The target was an XRE family transcriptional regulator from Termititenax, possibly a single domain of it.

Target sequence: MKETELLKVFGFNIKKQRQRLEWSQEKLAETIDISIPFLSDVENGKKWVSLTTLLKLAEAFGLAAHELLRPAFLPEGGKKLLSAYTRDIQRAVNKAVDRVRQNYLPTRN

Starting nanobody, numbered sequentially along the chain: QVQLVESGGGLVQAGGSLRLSCAASGSTSGILRWGWYRQAPGKQRELVAAITQSAILIYADSVKGRFTLSRDNAKNTVYLQMNSLKPEDTAVYYCNVASSSNYWGQGTQVTVSS

A model of the two together, with the target as the first chain:
Amino acid sequence: MKETELLKVFGFNIKKQRQRLEWSQEKLAETIDISIPFLSDVENGKKWVSLTTLLKLAEAFGLAAHELLRPAFLPEGGKKLLSAYTRDIQRAVNKAVDRVRQNYLPTRN
Amino acid sequence: QVQLVESGGGLVQAGGSLRLSCAASGSTSGILRWGWYRQAPGKQRELVAAITQSAILIYADSVKGRFTLSRDNAKNTVYLQMNSLKPEDTAVYYCNVASSSNYWGQGTQVTVSS
């Protein structure tokens, strides 16, 4: 999958989840503390986000971060391919997210 | 594998207050978002208030300034303080935890009489 296609998948999923909550772009942008123009660019597949912004988006929607990278449509036979894709993305994203969160967790010692 | 126990609903006059509680047990690590939905008769269930894993507070516009969500980590409990209640707030209120799956409480009725 090309980077530009992944950006479009990401933007589509964010817009879909925002619309499921019946939120405006203004509501979502305020909730996760980003500008409305930046969110618009992200939803239109023009820009990526930091890992911190990815986490805020996913958490606001009540989703694991990898679900925002899941394609909405697949060709015939795609259910099996989607499951494998989802598993691989889940592993990669969760590993990156855990590293970011550990930078922000208080030390236990 | 999260169990949710809700309490605090009831009948109240308009302008009154109620406090809802939701205690969580079981596998509570990995909660991404924890809060309350409500559903009035004949309407879709709507997100009322929630707190995210990163401590972002979310409120529906219709309740902002009247409702306050708080979390007690030691008790694994969230509270929804509902002030200045209106008849339009009449609904079944559901505690919701989003993690690896969505978990729901049994629902607690809130009825606001005019």

All structures and effects described here were computed rather than measured, and real binding may differ.

In the presence of I56E, predicted binding to the target appeared greatly diminished. Ile56, in CDR2 of the nanobody, had rested against the target's helical residues Thr31 and Lys56, and with glutamate in its place the complex could not be modelled reliably. A nearby lysine can look like a salt bridge partner, but much of its side chain is hydrocarbon. The isoleucine had probably been using that nonpolar surface, where a carboxylate would be costly to bury. The starting design remained the baseline.

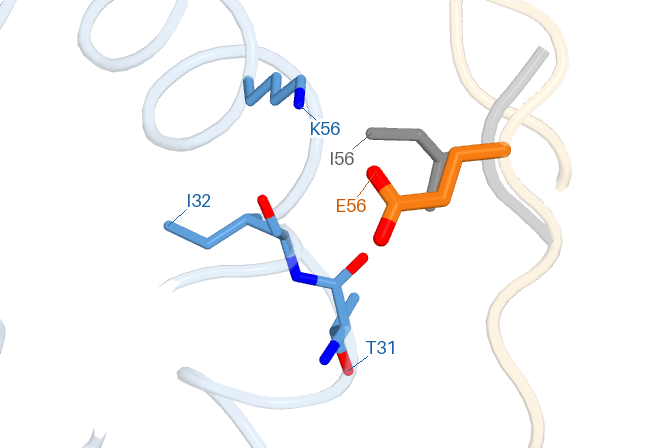
I56E overlaid on the starting pose, with the old side chain in gray, the new one in orange and the target's Thr31, Ile32 and Lys56 in blue. Here and below, any dashes link polar atoms that lie close in one sampled model; a bond that most other predictions lack is treated as absent in the text.

L32F was checked in silico and looked like a major downgrade. The binder's Leu32, in CDR1, had made a hydrophobic contact with Leu63 in a loop of the target. Phenylalanine kept the nonpolar character, yet the candidate had no dependable binding mode. Its broad, rigid ring may have been a poor fit against that loop, and the mutation was dropped.

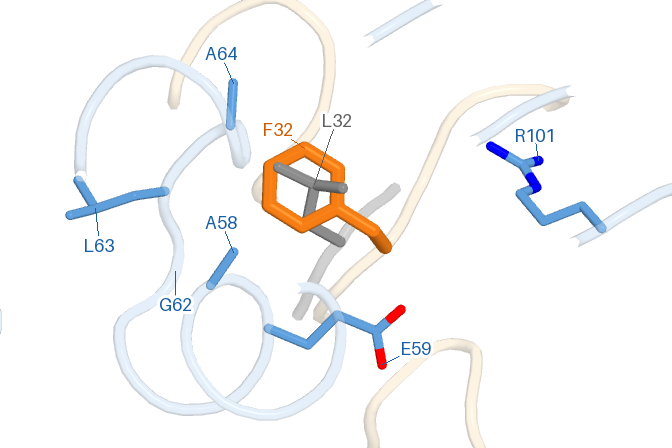
L32F beside target residues Glu59, Gly62, Leu63 and Ala64.

S54I/I56M, applied to CDR2, yielded a binder predicted to be tighter, and this candidate became the baseline. Ser54 had hydrogen-bonded to the target's Glu59 through both its side chain and its backbone. Ile54 gave up the hydroxyl but kept the backbone bond, and it lay against target residues Leu55, Glu59 and Tyr104. Met56 preserved the contacts with Thr31 and Lys56 and also reached the target's Glu59 and Ala60. Next door, the binder's Gln53 gained a backbone hydrogen bond to Glu59 and settled against the target's Arg101. Broader nonpolar coverage of the helical surface was a plausible reason for the gain, although this candidate alone could not apportion it between the mutations.

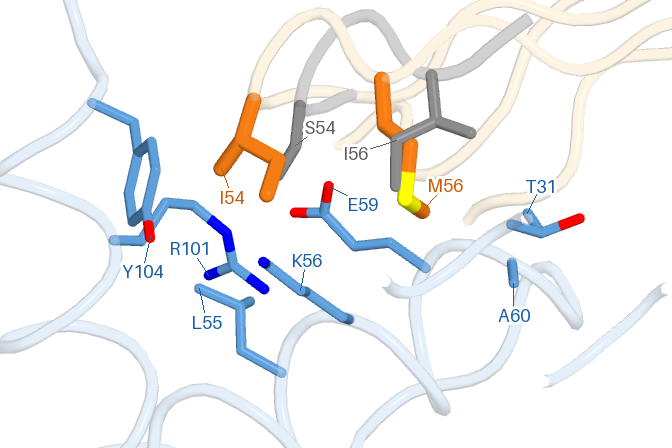
S54I/I56M among target residues Thr31, Leu55, Lys56, Glu59, Ala60, Arg101 and Tyr104.

The expectation from modelling was that M56I weakened binding severely. This reversion kept Ile54 but removed the methionine that had stretched across the target's Thr31, Lys56, Glu59 and Ala60, and no convincing pose remained. Methionine therefore mattered in this background, perhaps because its long, flexible chain could follow a surface that a shorter, branched one could not. Since isoleucine had been workable beside the original Ser54, the two positions seemed to depend on each other. Met56 was kept.

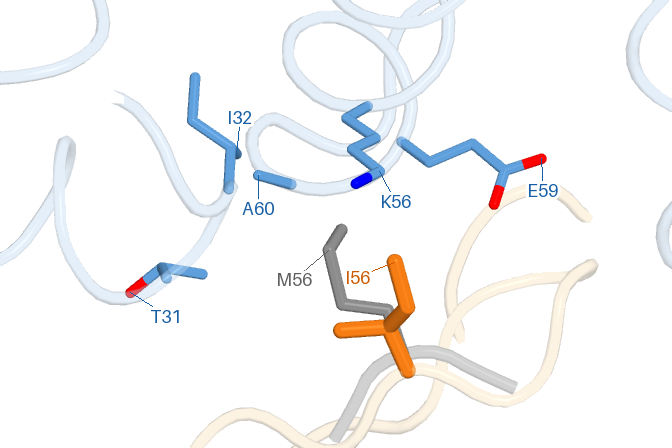
M56I overlaid on the baseline pose, near target residues Thr31, Lys56, Glu59 and Ala60.

In silico, I58Y was expected to lower affinity for the target sharply. The binder's Ile58, in CDR2, had sat against a largely nonpolar patch formed by the target's Trp23, Thr31 and Ala60. The tyrosine candidate could not be placed with confidence. An aromatic ring might seem a good partner for tryptophan, but the result suggested that this one did not match the space available. The baseline was unchanged.

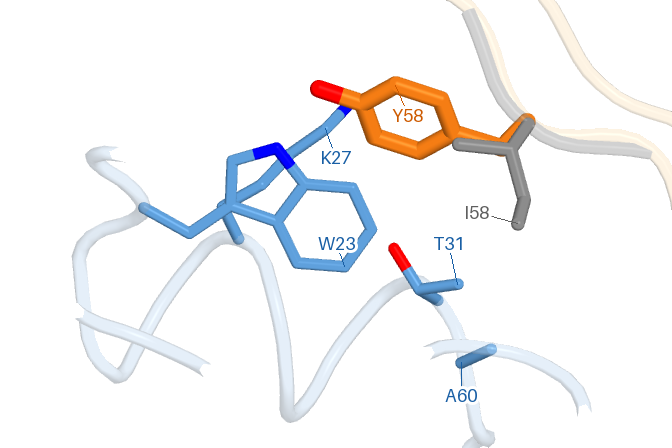
I58Y superimposed on the baseline pose, with target residues Trp23, Lys27, Thr31 and Ala60.

For R33S, the computed binding outlook was strongly negative. Arg33, in the binder's CDR1, had hydrogen-bonded to the backbone of the target's Ala60 and leaned on Gly62, where a helix gives way to a loop. Backbone carbonyls at the end of a helix are good acceptors for a long, positively charged donor. Serine was probably too short to take over, and its placement on the target was uncertain. Arg33 stayed.

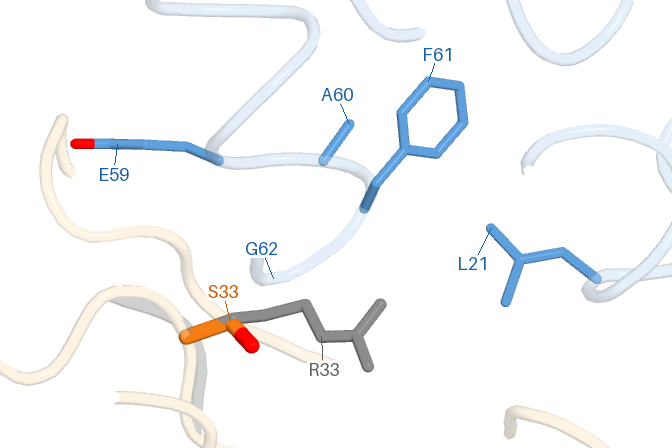
R33S overlaid on the baseline pose, near target residues Ala60, Phe61 and Gly62.

With I58V present, modelled binding appeared much reduced. Valine is only one carbon smaller than the isoleucine that had touched the target's Trp23, Thr31 and Ala60, yet no reliable complex emerged. Taken with the tyrosine result, this suggested a closely fitted site that tolerated neither added bulk nor a small gap. Ile58 was retained.

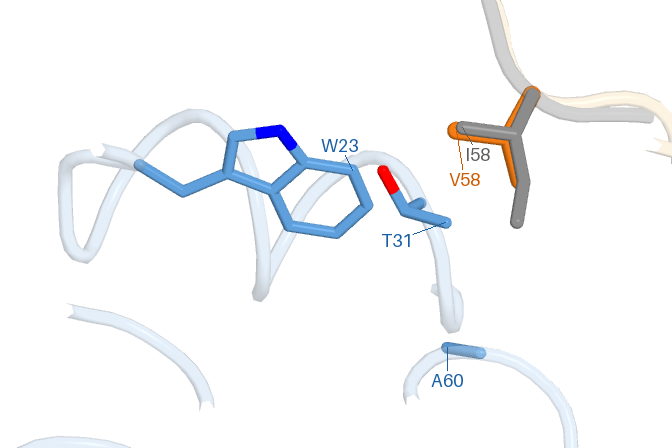
I58V superimposed on the baseline pose, facing target residues Trp23, Thr31 and Ala60.

A computational check of I54T/M56I pointed to a large downgrade. This candidate did have a pose to inspect. Thr54 hydrogen-bonded to the target's Glu59 through side chain and backbone, much as the original serine had, but it lacked the contacts of Ile54 with the target's Leu55 and Tyr104. Ile56 touched only the target's Lys56, losing Thr31, Glu59 and Ala60, and the backbone bond from the binder's Gln53 to Glu59 also disappeared. The restored hydroxyl bond apparently could not make up for those losses. Neither mutation was carried forward.

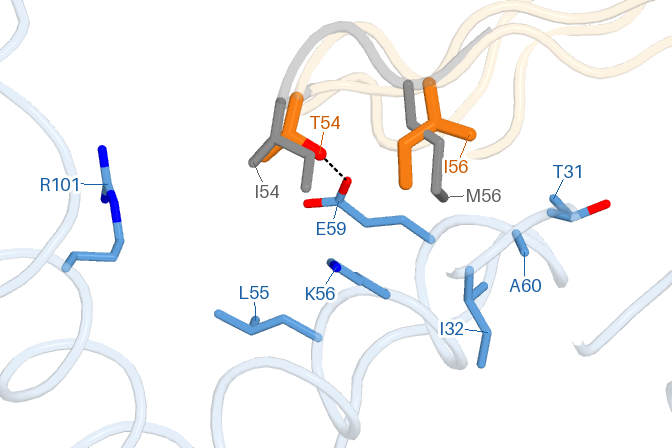
I54T/M56I with target residues Thr31, Leu55, Lys56, Glu59, Ala60 and Arg101.

Applying T52Y yielded a binder predicted to be far looser. In the baseline, Thr52 of CDR2 lay against the target's Glu59 and hydrogen-bonded to it. Tyrosine also carries a hydroxyl, but at the far end of a large ring, and the candidate found no trustworthy pose. The ring probably crowded the helix while moving the donor out of position, so the mutation was set aside.

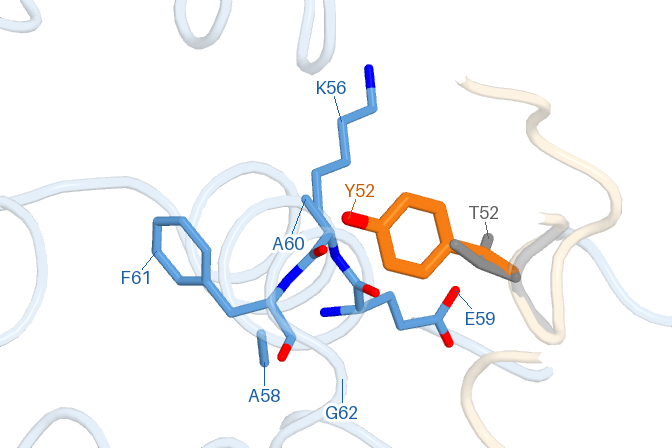
T52Y overlaid on the baseline pose, near target residues Lys56, Glu59 and Ala60.

The modelled effect of I54V/I58V was a severe weakening of binding. Both mutations trimmed an isoleucine, one facing the target's Leu55, Glu59 and Tyr104 and the other facing its Trp23, Thr31 and Ala60. The binding mode was left unresolved. Because I58V had already produced a similar result by itself, nothing firm could be concluded about valine at position 54. The baseline kept both isoleucines.

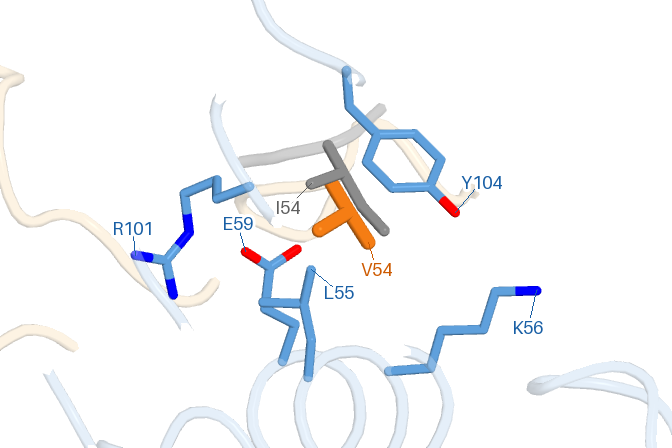
I54V superimposed on the baseline pose, with target residues Leu55, Glu59, Arg101 and Tyr104.

By computation, R33D was expected to reduce affinity greatly. It removed the arginine that had bonded to the backbone of the target's Ala60 and covered Gly62, and no credible pose was obtained. Aspartate is short and cannot normally donate a hydrogen bond, and its negative charge would likely be unwelcome near backbone carbonyls and the target's Glu59. It was not adopted.

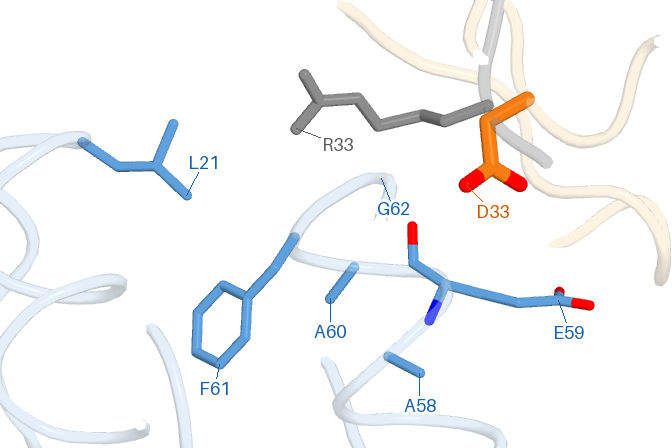
R33D overlaid on the baseline pose, near target residues Glu59, Ala60, Phe61 and Gly62.

The predicted binding outlook for L32V was decidedly negative. The binder's Leu32 had touched the target's Leu63, whereas the valine candidate could not be positioned reliably. Valine may simply have fallen short of that partner. With both a larger and a smaller hydrophobic residue faring poorly, size seemed to matter here, and the baseline stood.

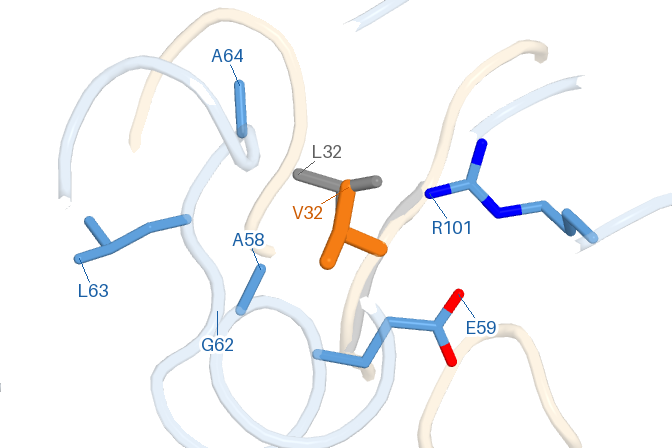
L32V superimposed on the baseline pose, beside target residues Glu59, Gly62 and Leu63.

In the presence of T52L, computed binding appeared heavily diminished. Leucine removed the hydroxyl with which the binder's Thr52 had engaged the target's Glu59 and put a larger nonpolar group next to that carboxylate. As with tyrosine, the complex was poorly defined. Both results fitted a need for a small polar side chain, though they did not separate size from hydrogen bonding. Thr52 was kept.

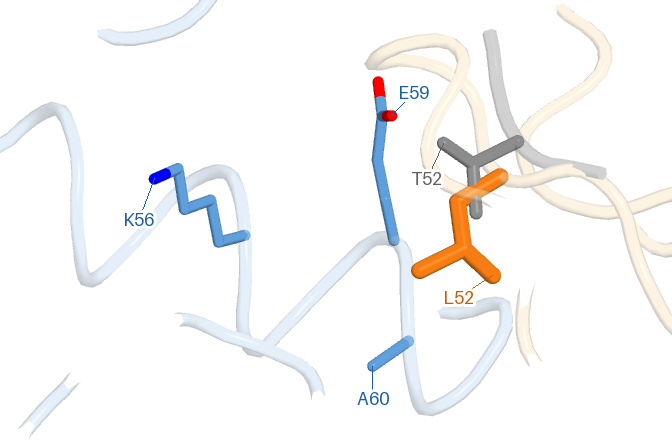
T52L overlaid on the baseline pose, with target residues Lys56, Glu59 and Ala60.

L32F was checked again, now on the S54I/I56M baseline, and in silico it looked like a steep downgrade. Replacing the leucine that met the target's Leu63 once more left no dependable pose. The CDR2 mutations had not rescued the ring, which suggested that the difficulty was local to this CDR1 position. The candidate was discarded.

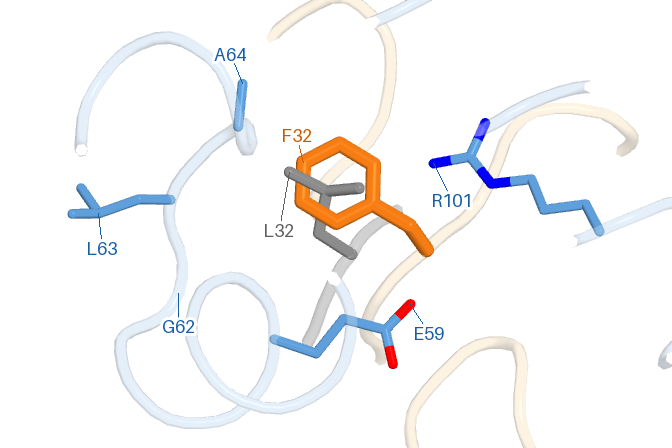
L32F near target residues Glu59, Gly62, Leu63, Ala64 and Arg101.

Q53R, introduced into CDR2, gave a binder modelled as much looser. The binder's Gln53 had hydrogen-bonded through its backbone to the target's Glu59, and it had both bonded to and rested on the target's Arg101. The arginine candidate had no well-supported placement. A neutral amide can accept a hydrogen bond from Arg101, whereas another arginine would offer only donors and a like charge, a plausible source of the loss. Gln53 remained.

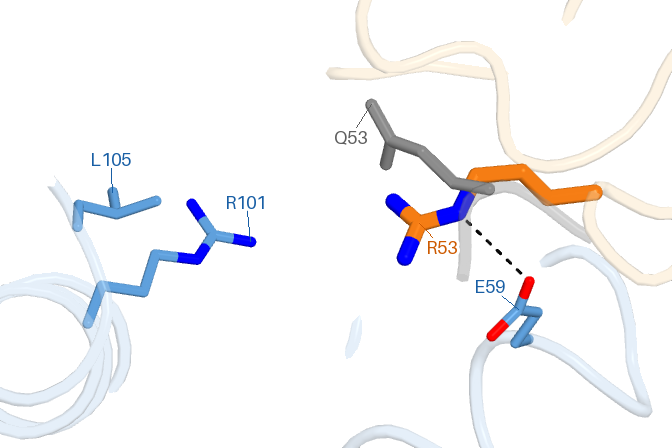
Q53R with target residues Glu59, Arg101 and Leu105.

The prediction for R33M/Q53A was that binding weakened drastically. Methionine kept much of the length of the binder's Arg33 but could not replace its bond to the target's Ala60 backbone, while alanine removed the amide that had engaged the target's Arg101. No reliable pose was found. Either loss could have been responsible, and both mutations were dropped.

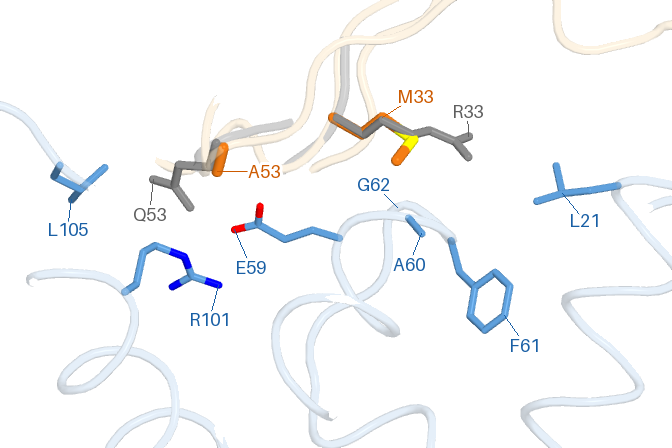
R33M/Q53A overlaid on the baseline pose, near target residues Glu59, Ala60, Gly62 and Arg101.

In silico, R33E was projected to lower affinity substantially. Glutamate reaches farther than aspartate, but it too lacks a donor for the target's Ala60 backbone, and the candidate's position on the target was again uncertain. Every replacement tried for the binder's Arg33 had lacked a long, positively charged donor, which supported a specific role for arginine at this helix end. The baseline was retained.

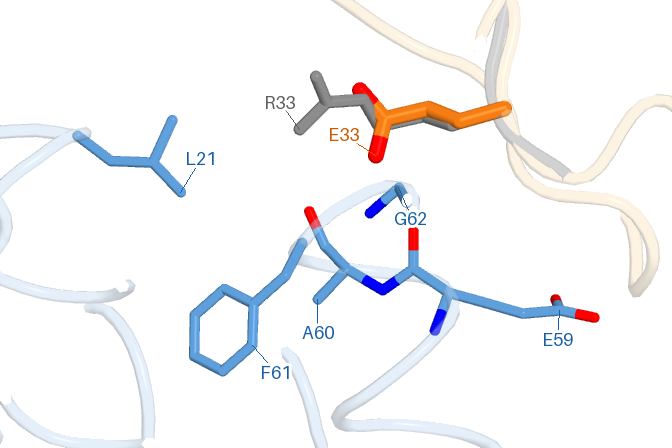
R33E superimposed on the baseline pose, with target residues Glu59, Ala60, Phe61 and Gly62.

For L32I, the computed binding outlook was positive, and the candidate became the baseline. Where Leu32 had touched only the target's Leu63, the binder's new Ile32 kept that contact and also met Glu59 and Gly62. Isoleucine has the same volume as leucine but branches closer to the backbone, which probably let it sit more snugly at the junction of helix and loop. Valine shares that branching and had fared poorly, so the full length of isoleucine seemed necessary as well.

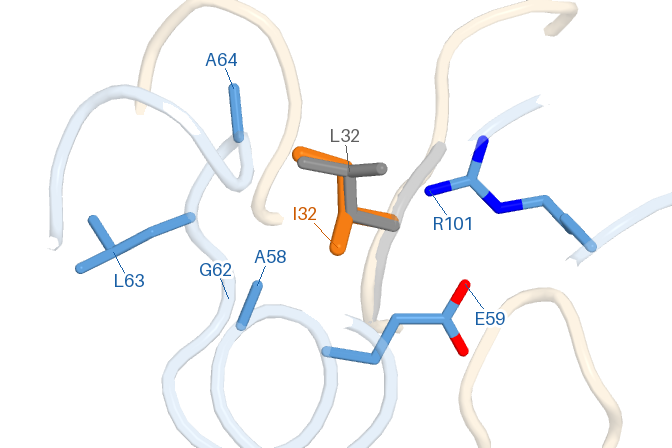
L32I against target residues Glu59, Gly62 and Leu63.

The best design overall carried L32I/S54I/I56M. It was predicted to bind far better than the starting nanobody, although its modelled interface was only moderately confident.

Final sequence: QVQLVESGGGLVQAGGSLRLSCAASGSTSGIIRWGWYRQAPGKQRELVAAITQIAMLIYADSVKGRFTLSRDNAKNTVYLQMNSLKPEDTAVYYCNVASSSNYWGQGTQVTVSS

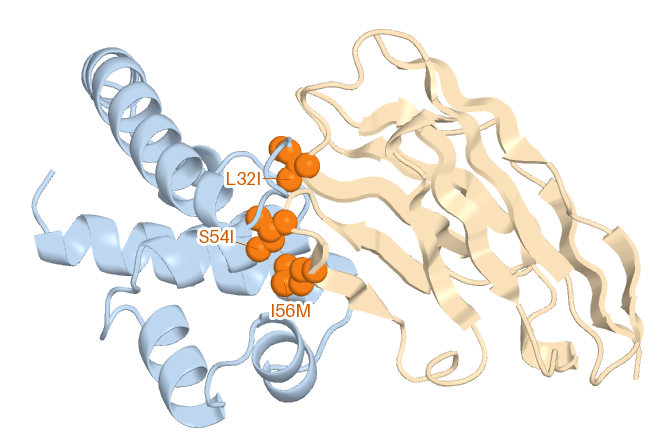
The final complex, with the target in pale blue, the nanobody in pale orange and the side chains that differ from the start as orange spheres.

Taken together, the predictions favored a binder that surrounded the target's Glu59 and the adjoining helix end with closely fitted aliphatic side chains and well-placed hydrogen bonds. The nonpolar positions were best served by isoleucine at binder position 32, against Glu59, Gly62 and Leu63, and by isoleucine at 58, against Trp23, Thr31 and Ala60. They also favored Ile54, over the target's Leu55, Glu59, Arg101 and Tyr104, paired with a flexible Met56, which in the final model touched the target's Ile32, Lys56, Glu59 and Ala60.

Among the binder's polar positions, the predictions favored a long cationic donor, Arg33, for the Ala60 backbone, a small hydroxyl, Thr52, for Glu59, and a neutral amide, Gln53, for Arg101. The backbone at positions 53 and 54 also bonded to Glu59. At the edges, the binder's Tyr59 backbone and Asp61 engaged the target's Lys27, and its Lys64 paired with Glu30 despite lying near the like charge of Lys27. The binder's Leu47 and Ala98 touched the target's Leu21 and Gly62, respectively. None of these edge positions was varied, so their importance remained untested.

The predictions disfavored aromatic rings at binder positions 32, 52 and 58, leucine at 52, and shortening to valine at 32 or 58. They also argued against acidic residues at 33 or 56, serine at 33, arginine at 53, and a return to isoleucine at 56 once Ile54 was in place.